A minibinder against the ribosomal silencing factor RsfS

A tryptophan on a strand of RsfS, from a Verrucomicrobiales bacterium, offered its broad aromatic ring to a helical minibinder of 82 residues. The site also took in hydrophobic side chains from the target's helices, a loop rich in glycine and valine, and several charged groups. All structures and outcomes described here were computed, and none came from a binding experiment.

Target sequence: MPNKTPETAPRQLAILCAELADKVKAEDVRVLDVRGVSGVTDYFVLATGNNEPHVRAIWNEIARRTKELHLTTTRNPEGARSGKWVVLDFYDVVVHVLHRDQRTEYDLDALWNDAPTVPLPFIEKATA

Starting binder sequence: NIFKEALKAIYELMYYRPLFESPSEESKVFLDKLEEMLEDFAKRAREAIKDDDEDAQDILKIFKTLFERIVERLEEKIKRAQ

Modelled complex:
């Protein structure tokens, strides 16, 4: 059911972005609740692609679906051409889709180590 | 690596929450510092990134945009507090 209201919560948007990334087999998908840590945004979404076309597939799926829901980005996706690092900025949610090499090199997970992780029960466990 | 240093700087800026929670004249001084950091990043990226590295050019644009978004969000919070 389409809904044009601005009442989509940032947390729900972040979880949706993570779910969409997982749908196209993104690796190391995480949602970080940075409301208690950062004054700049409410949630970060991290997702990893294995190669440049995979990075593009991940961000394209997120962009396509959020556009269908009339969710506004503040800017066009940055880095979309290279397929190394793409940022989708929804103001209260910032999505980072990175190539595996850039995810490891920049280690964004460690930068926000103090931020709580939002549970994502739809993500398959990598190990037990 | 110039990009890792930029991320560390962004991280430290984000942890300086008092400027974002109670904007003031100190927040405006902080904006000047952000501009200096962006200029320093641009200069150092120019020195560290080889001219023929097109992928690094695209990543540089991402970092410039991330810094700009931090500035914009702080400016918006300052306006809302006034």
């Amino acid at each position: 059911m389409p809904n044009k209201t601005p009442e989509t919560a940032p947390r729900q948007l972040a979880i949706l972005c993570a779910e969409l990334a997982d749908k196209v087999k993104a690796e190391d998908v995480r949602v970080l609740d940075v409301r208690g840590v950062s004054g700049v945004t409410d949630y970060f979404v991290l997702a990893t692609g294995n190669n440049e076309p995979h990075v593009r597939a991940i961000w394209n799926e997120i962009a396509r679906r959020t556009k269908e829901l009339h969710l506004t980005t503040t800017r066009n996706p940055e880095g979309a051409r290279s397929g190394k690092w793409v940022v989708l900025d929804f103001y209260d949610v910032v999505v980072h889709v990175l190539h595996r090499d850039q995810r490891t090199e920049y280690d964004l997970d460690a930068l926000w180590n103090d931020a709580p992780t939002v549970p994502l029960p739809f993500i398959e466990k990598a190990t037990a | 690596n110039i990009f890792k240093e930029a991320l560390k700087a962004i991280y430290e800026l984000m942890y300086y929450r008092p400027l974002f929670e109670s904007p003031s004249e100190e927040s405006k001084v902080f904006l000047d510092k952000l501009e200096e950091m962006l200029e320093d990043f641009a200069k150092r990226a120019r020195e560290a990134i080889k001219d023929d590295d097109e992928d690094a050019q695209d990543i540089l644009k991402i970092f410039k945009t991330l810094f700009e978004r931090i500035v914009e969000r702080l400016e918006e919070k300052i306006k809302r507090a006034q």

At the start, target W85 lay against I62 and F63 of the binder's fourth helix. The binder's first helix covered target Y106, L108, L111 and W112, while its second met the target loop from G36 to V40. Each variant was made from the running best, initially the starting design, and compared with it.

The variant K4->F/R69->W was predicted to bind worse. Binder K4 had rested on target E105 and Y106, and R69 had formed a salt bridge with target D89, though close to the like charge of R75. An aromatic ring could not keep that bridge, but the variant had no reliable pose to show which mutation mattered.

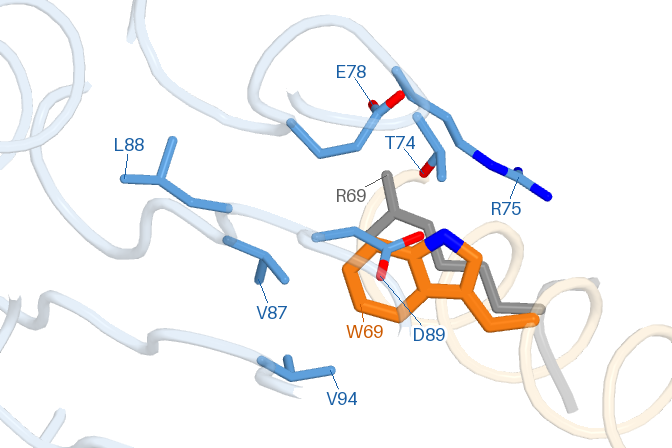
R69->W is shown with the old side chain in gray, the new one in orange and target residues, including R75 and D89, in blue. The close-ups each come from a single predicted structure, whose polar contacts are dashed; the text follows the consensus of the predictions, so the two can differ.

For Y11->A/D58->K/I59->L/I62->V, the predicted effect was negative. Binder Y11 had contacted target L111 and W112 and hydrogen-bonded to the L111 backbone, I62 had met target E78 and W85, and D58 and I59 had been marginal. The new arrangement was uncertain, but shortening Y11 and I62 plausibly removed useful surface.

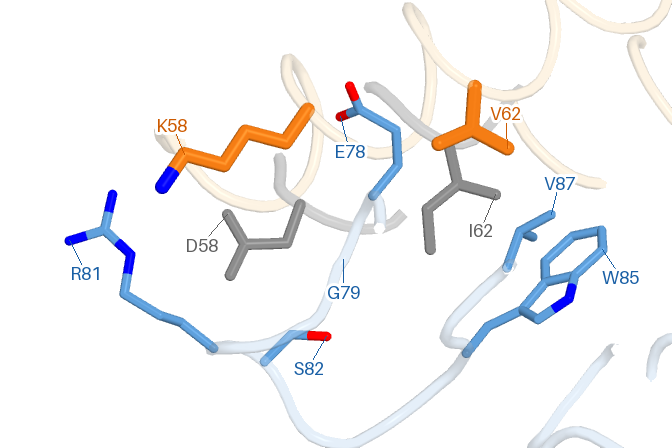
I62->V and D58->K are shown near target E78, S82 and W85.

L66->K/R73->A was less likely to bind, by the model, and could not be placed with confidence. In the fourth helix, L66 had grazed target W85, V87 and H96, while R73 had leaned on target V40. Either a charge beside that largely nonpolar surface or the loss of the long arginine could have been responsible.

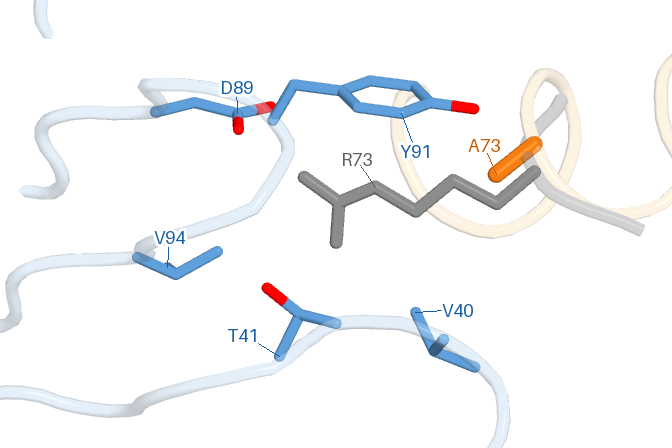
R73->A is laid onto the earlier pose, beside target V40, D89 and Y91.

R17->L alone was predicted to bind worse. This second-helix arginine had lain along target G36, V37 and S38, with a hydrogen bond to the G36 backbone. No dependable pose emerged, but leucine's side chain cannot donate such a bond and has less reach along the loop.

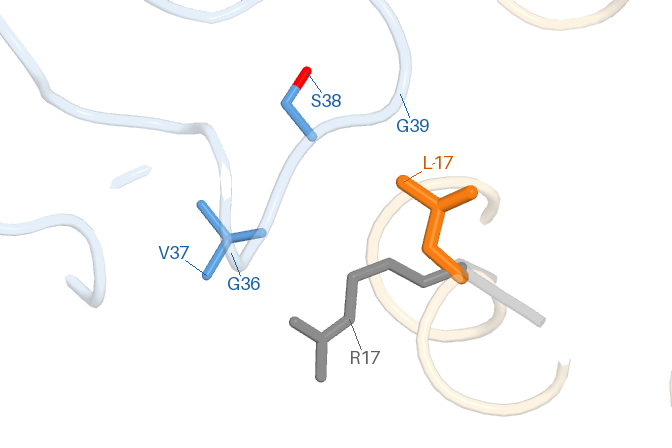
R17->L is shown against the target loop from G36 to G39.

F3->L/E72->A/R73->V/K77->R had a negative predicted effect. Binder F3 had met target Y106 and R73 had met target V40, whereas E72 and K77 had only brushed the surface. Smaller side chains at 3 and 73 may have weakened the packing, although the new contacts remained unresolved.

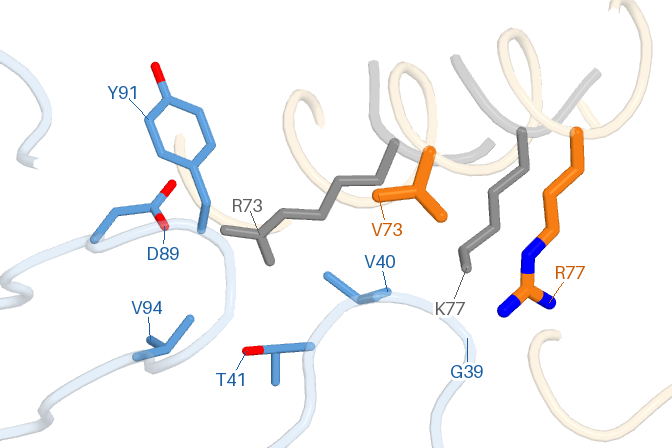
R73->V and K77->R are shown near target G39, V40 and Y91.

With L66->K/E72->P, the binder was predicted to bind worse and had no clear placement. Both original residues had touched the target only lightly. Lysine again brought charge toward target W85 and V87, while proline, which lacks a backbone amide hydrogen, may have disturbed the fourth helix.

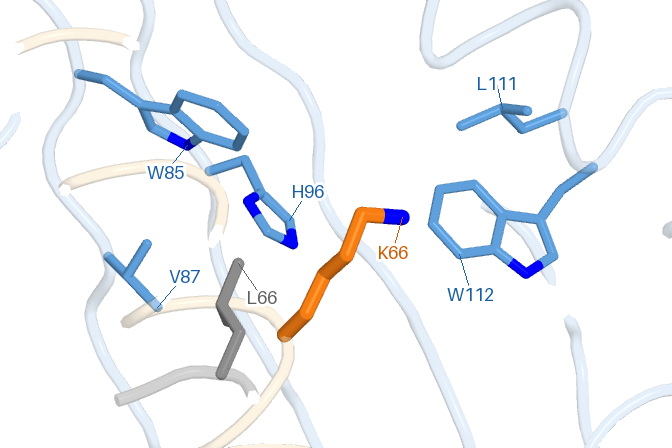
L66->K is laid onto the earlier pose, near target W85, V87 and H96.

D55->E/E72->Y was predicted to bind about as well, and was not kept. Binder E55 contacted target S82 and K84 but lacked the salt bridge that D55 had made to K84. Y72 gained a hydrogen bond to target Y91, while binder Y11 lost contact with target W112. Gains and losses apparently balanced.

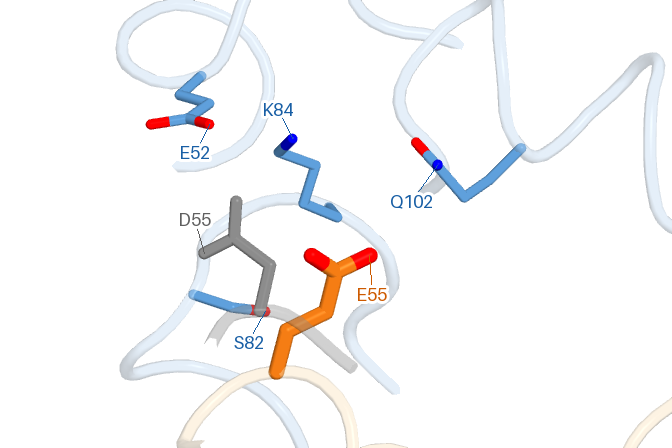
D55->E is shown beside target S82 and K84.

M14->Y/F20->V made binding less likely, by the model. Binder M14, in the first helix, had reached target V40, F44 and W112, and F20 had covered target G39 and V40. A rigid ring may have fitted poorly at 14, or valine may have fallen short at 20; no trustworthy pose settled the matter.

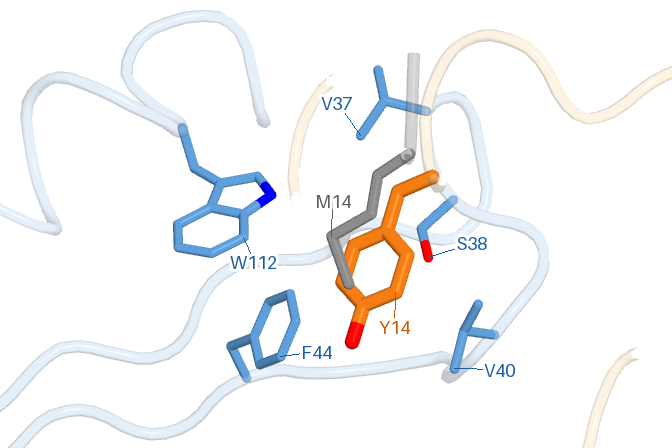
M14->Y is shown among target V40, F44 and W112.

The predicted effect of Y15->M/R17->W was roughly neutral, so the starting design stayed. The mutations removed the side chains that had hydrogen-bonded to target D114 and the G36 backbone, respectively. With the variant's pose uncertain, the contacts did not explain why this was tolerated.

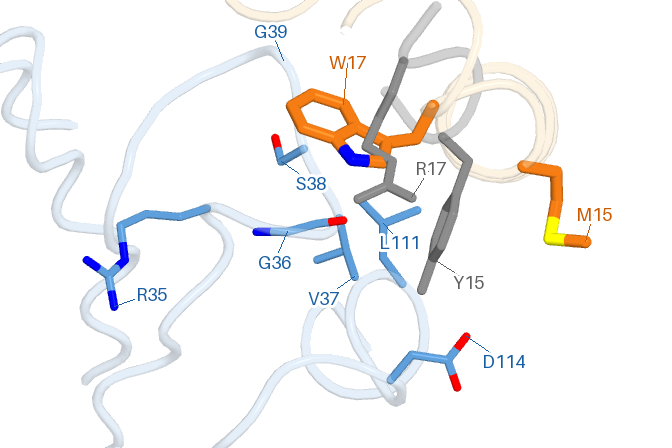
R17->W and Y15->M are shown near target G36, V37 and D114.

N1->F/M14->F/R69->E/K77->Q was predicted to bind worse, with no reliable geometry. Binder N1 had hydrogen-bonded to target E105, and position 14 again received a ring. Glutamate at 69 might have complemented target R75 but repelled D89, its former salt-bridge partner. No single cause could be isolated.

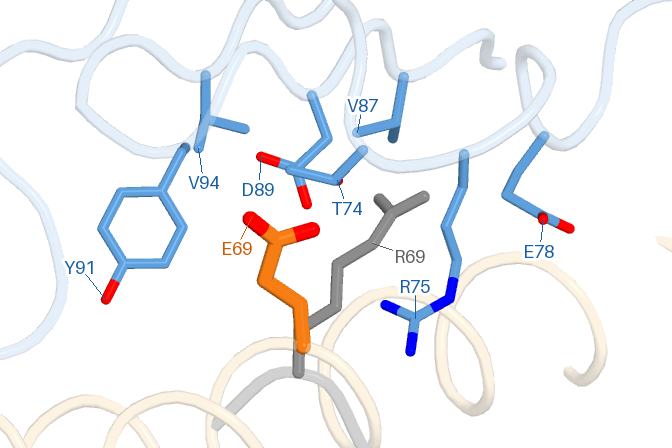
R69->E is laid onto the earlier pose, near target R75 and D89.

For K4->M/I62->V/E72->N/R73->Y, the predicted effect was negative. The mutations altered binder contacts with target E105, Y106, W85 and V40, and what replaced them was unclear. Valine at 62 had now appeared in two unfavorable variants, weakly suggesting that isoleucine's extra carbon was useful.

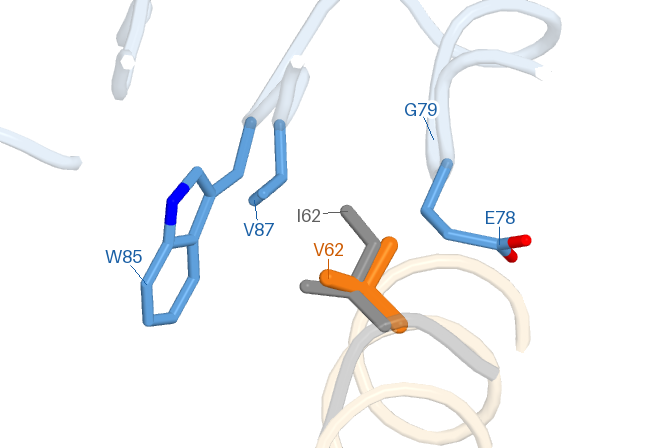
I62->V is shown beside target E78, W85 and V87.

M14->Q was predicted to bind better and became the running best. Glutamine lay against target V37, leaving methionine's contacts with V40, F44 and W112. Binder L7 and I10 now reached W112, although Y15, R17 and F20 lost some contact with the target loop. A flexible, polar amide may have suited the loop's edge while letting the first helix settle differently.

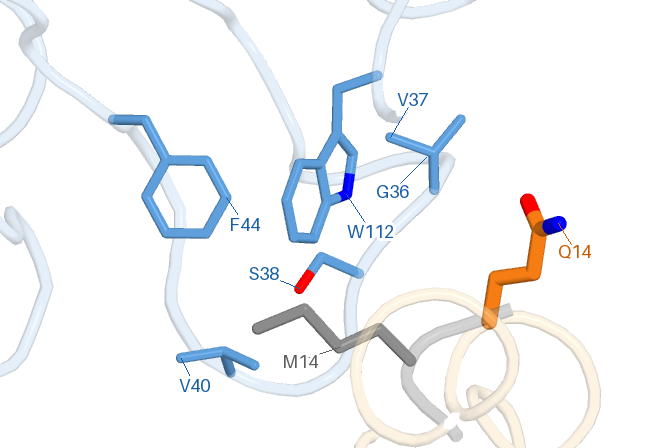
M14->Q is shown with target V37, S38, V40 and W112.

E72->D left predicted binding essentially unchanged and was not carried forward. In the running best, binder E72 had formed a salt bridge with target R75, whereas the shorter aspartate made no persistent contact. That bridge therefore seemed to contribute little, as is common for ion pairs exposed to water.

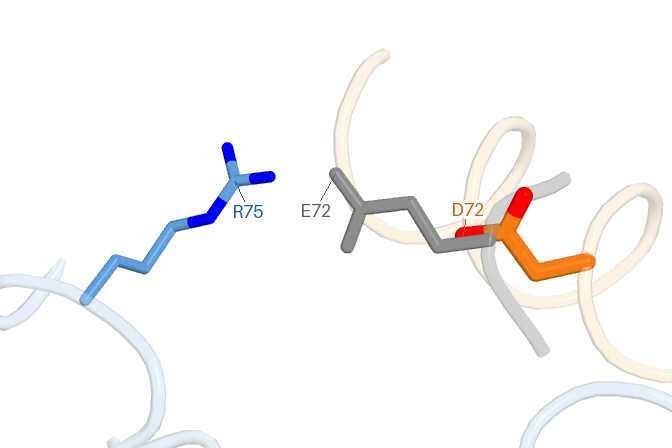
E72->D is shown near target R75.

E21->M/D55->E/I59->V/F63->M was less likely to bind, by the model. Binder E21 had lacked a stable partner, but D55 had paired with target K84, and I59 and F63 had both met target W85. Looser packing around the tryptophan was a possible cause, though the variant could not be positioned reliably.

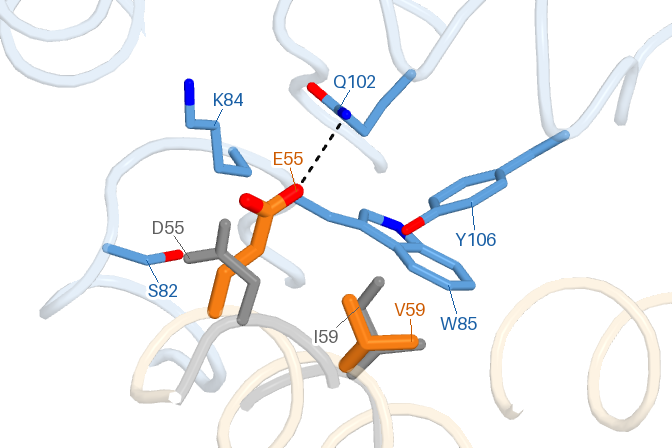
D55->E and I59->V are shown near target K84, W85 and Y106.

F20->Y/R69->I had a positive predicted effect, and both mutations joined Q14 in the running best. Binder F20 had skimmed target G39, and Y20 found no lasting contact. I69 gave up arginine's salt bridge to target D89 and hydrogen bond to the Y91 backbone, resting instead against R75 and D89. Meanwhile, binder Q14 gained hydrogen bonds to target S38 and, backbone to backbone, G39. A compact, neutral side chain may have suited the mixed charges around 69, but neither mutation was tested alone.

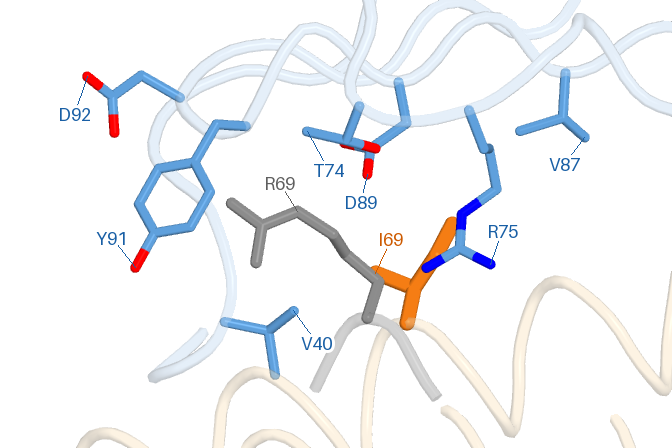
R69->I is shown with target R75, D89 and Y91.

L7->R/E68->D was predicted to bind far worse and yielded no credible pose. Binder L7 had nestled against target Y106, L108 and L111, and E68 had formed a salt bridge with target R75. Burying arginine in that hydrophobic patch was probably costly, though shortening the acid may also have contributed.

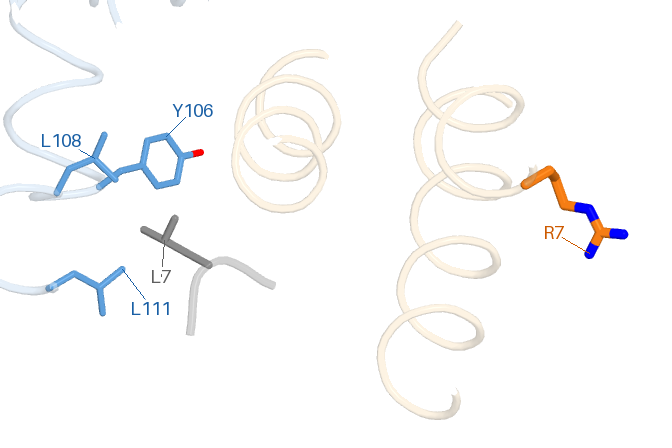
L7->R is laid onto the earlier pose, among target Y106, L108 and L111.

Y15->K/K61->R/F63->I/T65->F was predicted to bind far better and became the running best. Binder T65 had hydrogen-bonded to target E78, whereas F65 spread across R75, E78, V87 and D89. K15 exchanged tyrosine's contact with target V37 for a salt bridge to D114. R61 loosened its position's contact with target E78, and I63 lost the contacts with target W85 and Y106. Elsewhere, binder L7 reached W85 and K4 paired with target E105. The ring's broad coverage and the new ion pairs plausibly outweighed the losses, but the credit could not be divided.

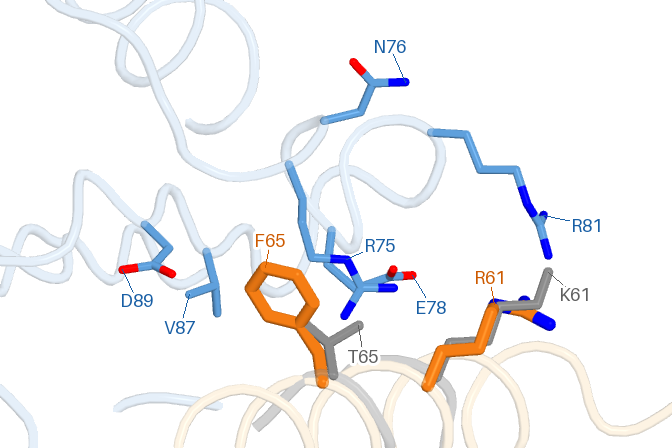
T65->F and K61->R are shown near target R75, E78, V87 and D89.

The predicted effect of Y11->T was strongly negative. Binder Y11 had spanned target L111, W112 and D114 and hydrogen-bonded to D114, while threonine reached only W112. Binder K4 also lost its salt bridge to target E105, and Q14 its hydrogen bond to target S38, suggesting that the tyrosine helped seat the whole first helix.

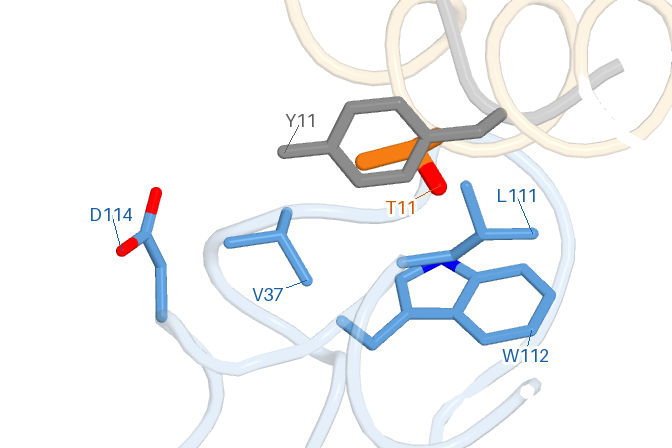
Y11->T is shown beside target L111, W112 and D114.

The best design overall carried M14->Q/Y15->K/F20->Y/K61->R/F63->I/T65->F/R69->I. It was predicted to bind far better than the start, with a confidently modelled interface.

Final binder sequence: NIFKEALKAIYELQKYRPLYESPSEESKVFLDKLEEMLEDFAKRAREAIKDDDEDAQDILRIIKFLFEIIVERLEEKIKRAQ

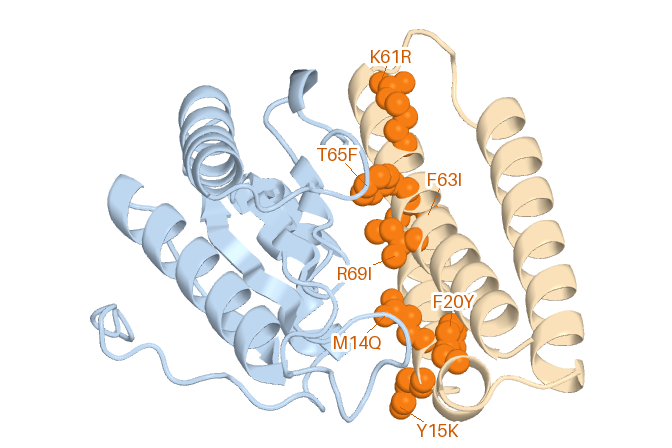
The whole final complex is shown with the target in pale blue, the binder in pale orange and the side chains that differ from the start as orange spheres.

On the binder's first helix, the predictions favored leucine at 7 against target W85, Y106 and L108, tyrosine at 11 reaching W112 and D114, and glutamine at 14 bonding to S38. Single mutations supported the choices at 11 and 14, as well as arginine over leucine at 17 along the target loop. Binder lysines at 4 and 15 complemented target E105 and D114.

On the fourth helix, where the evidence came mostly from combined mutations, the predictions favored aliphatic side chains at 59, 62 and 66 over target W85 and V87, phenylalanine at 65 and isoleucine at 69 near target D89, and arginine at 73 reaching target V40, D89 and Y91. They argued against shrinking Y11 and, less directly, against positive charge at 7 or 66, aromatic rings at 14 and proline within the fourth helix.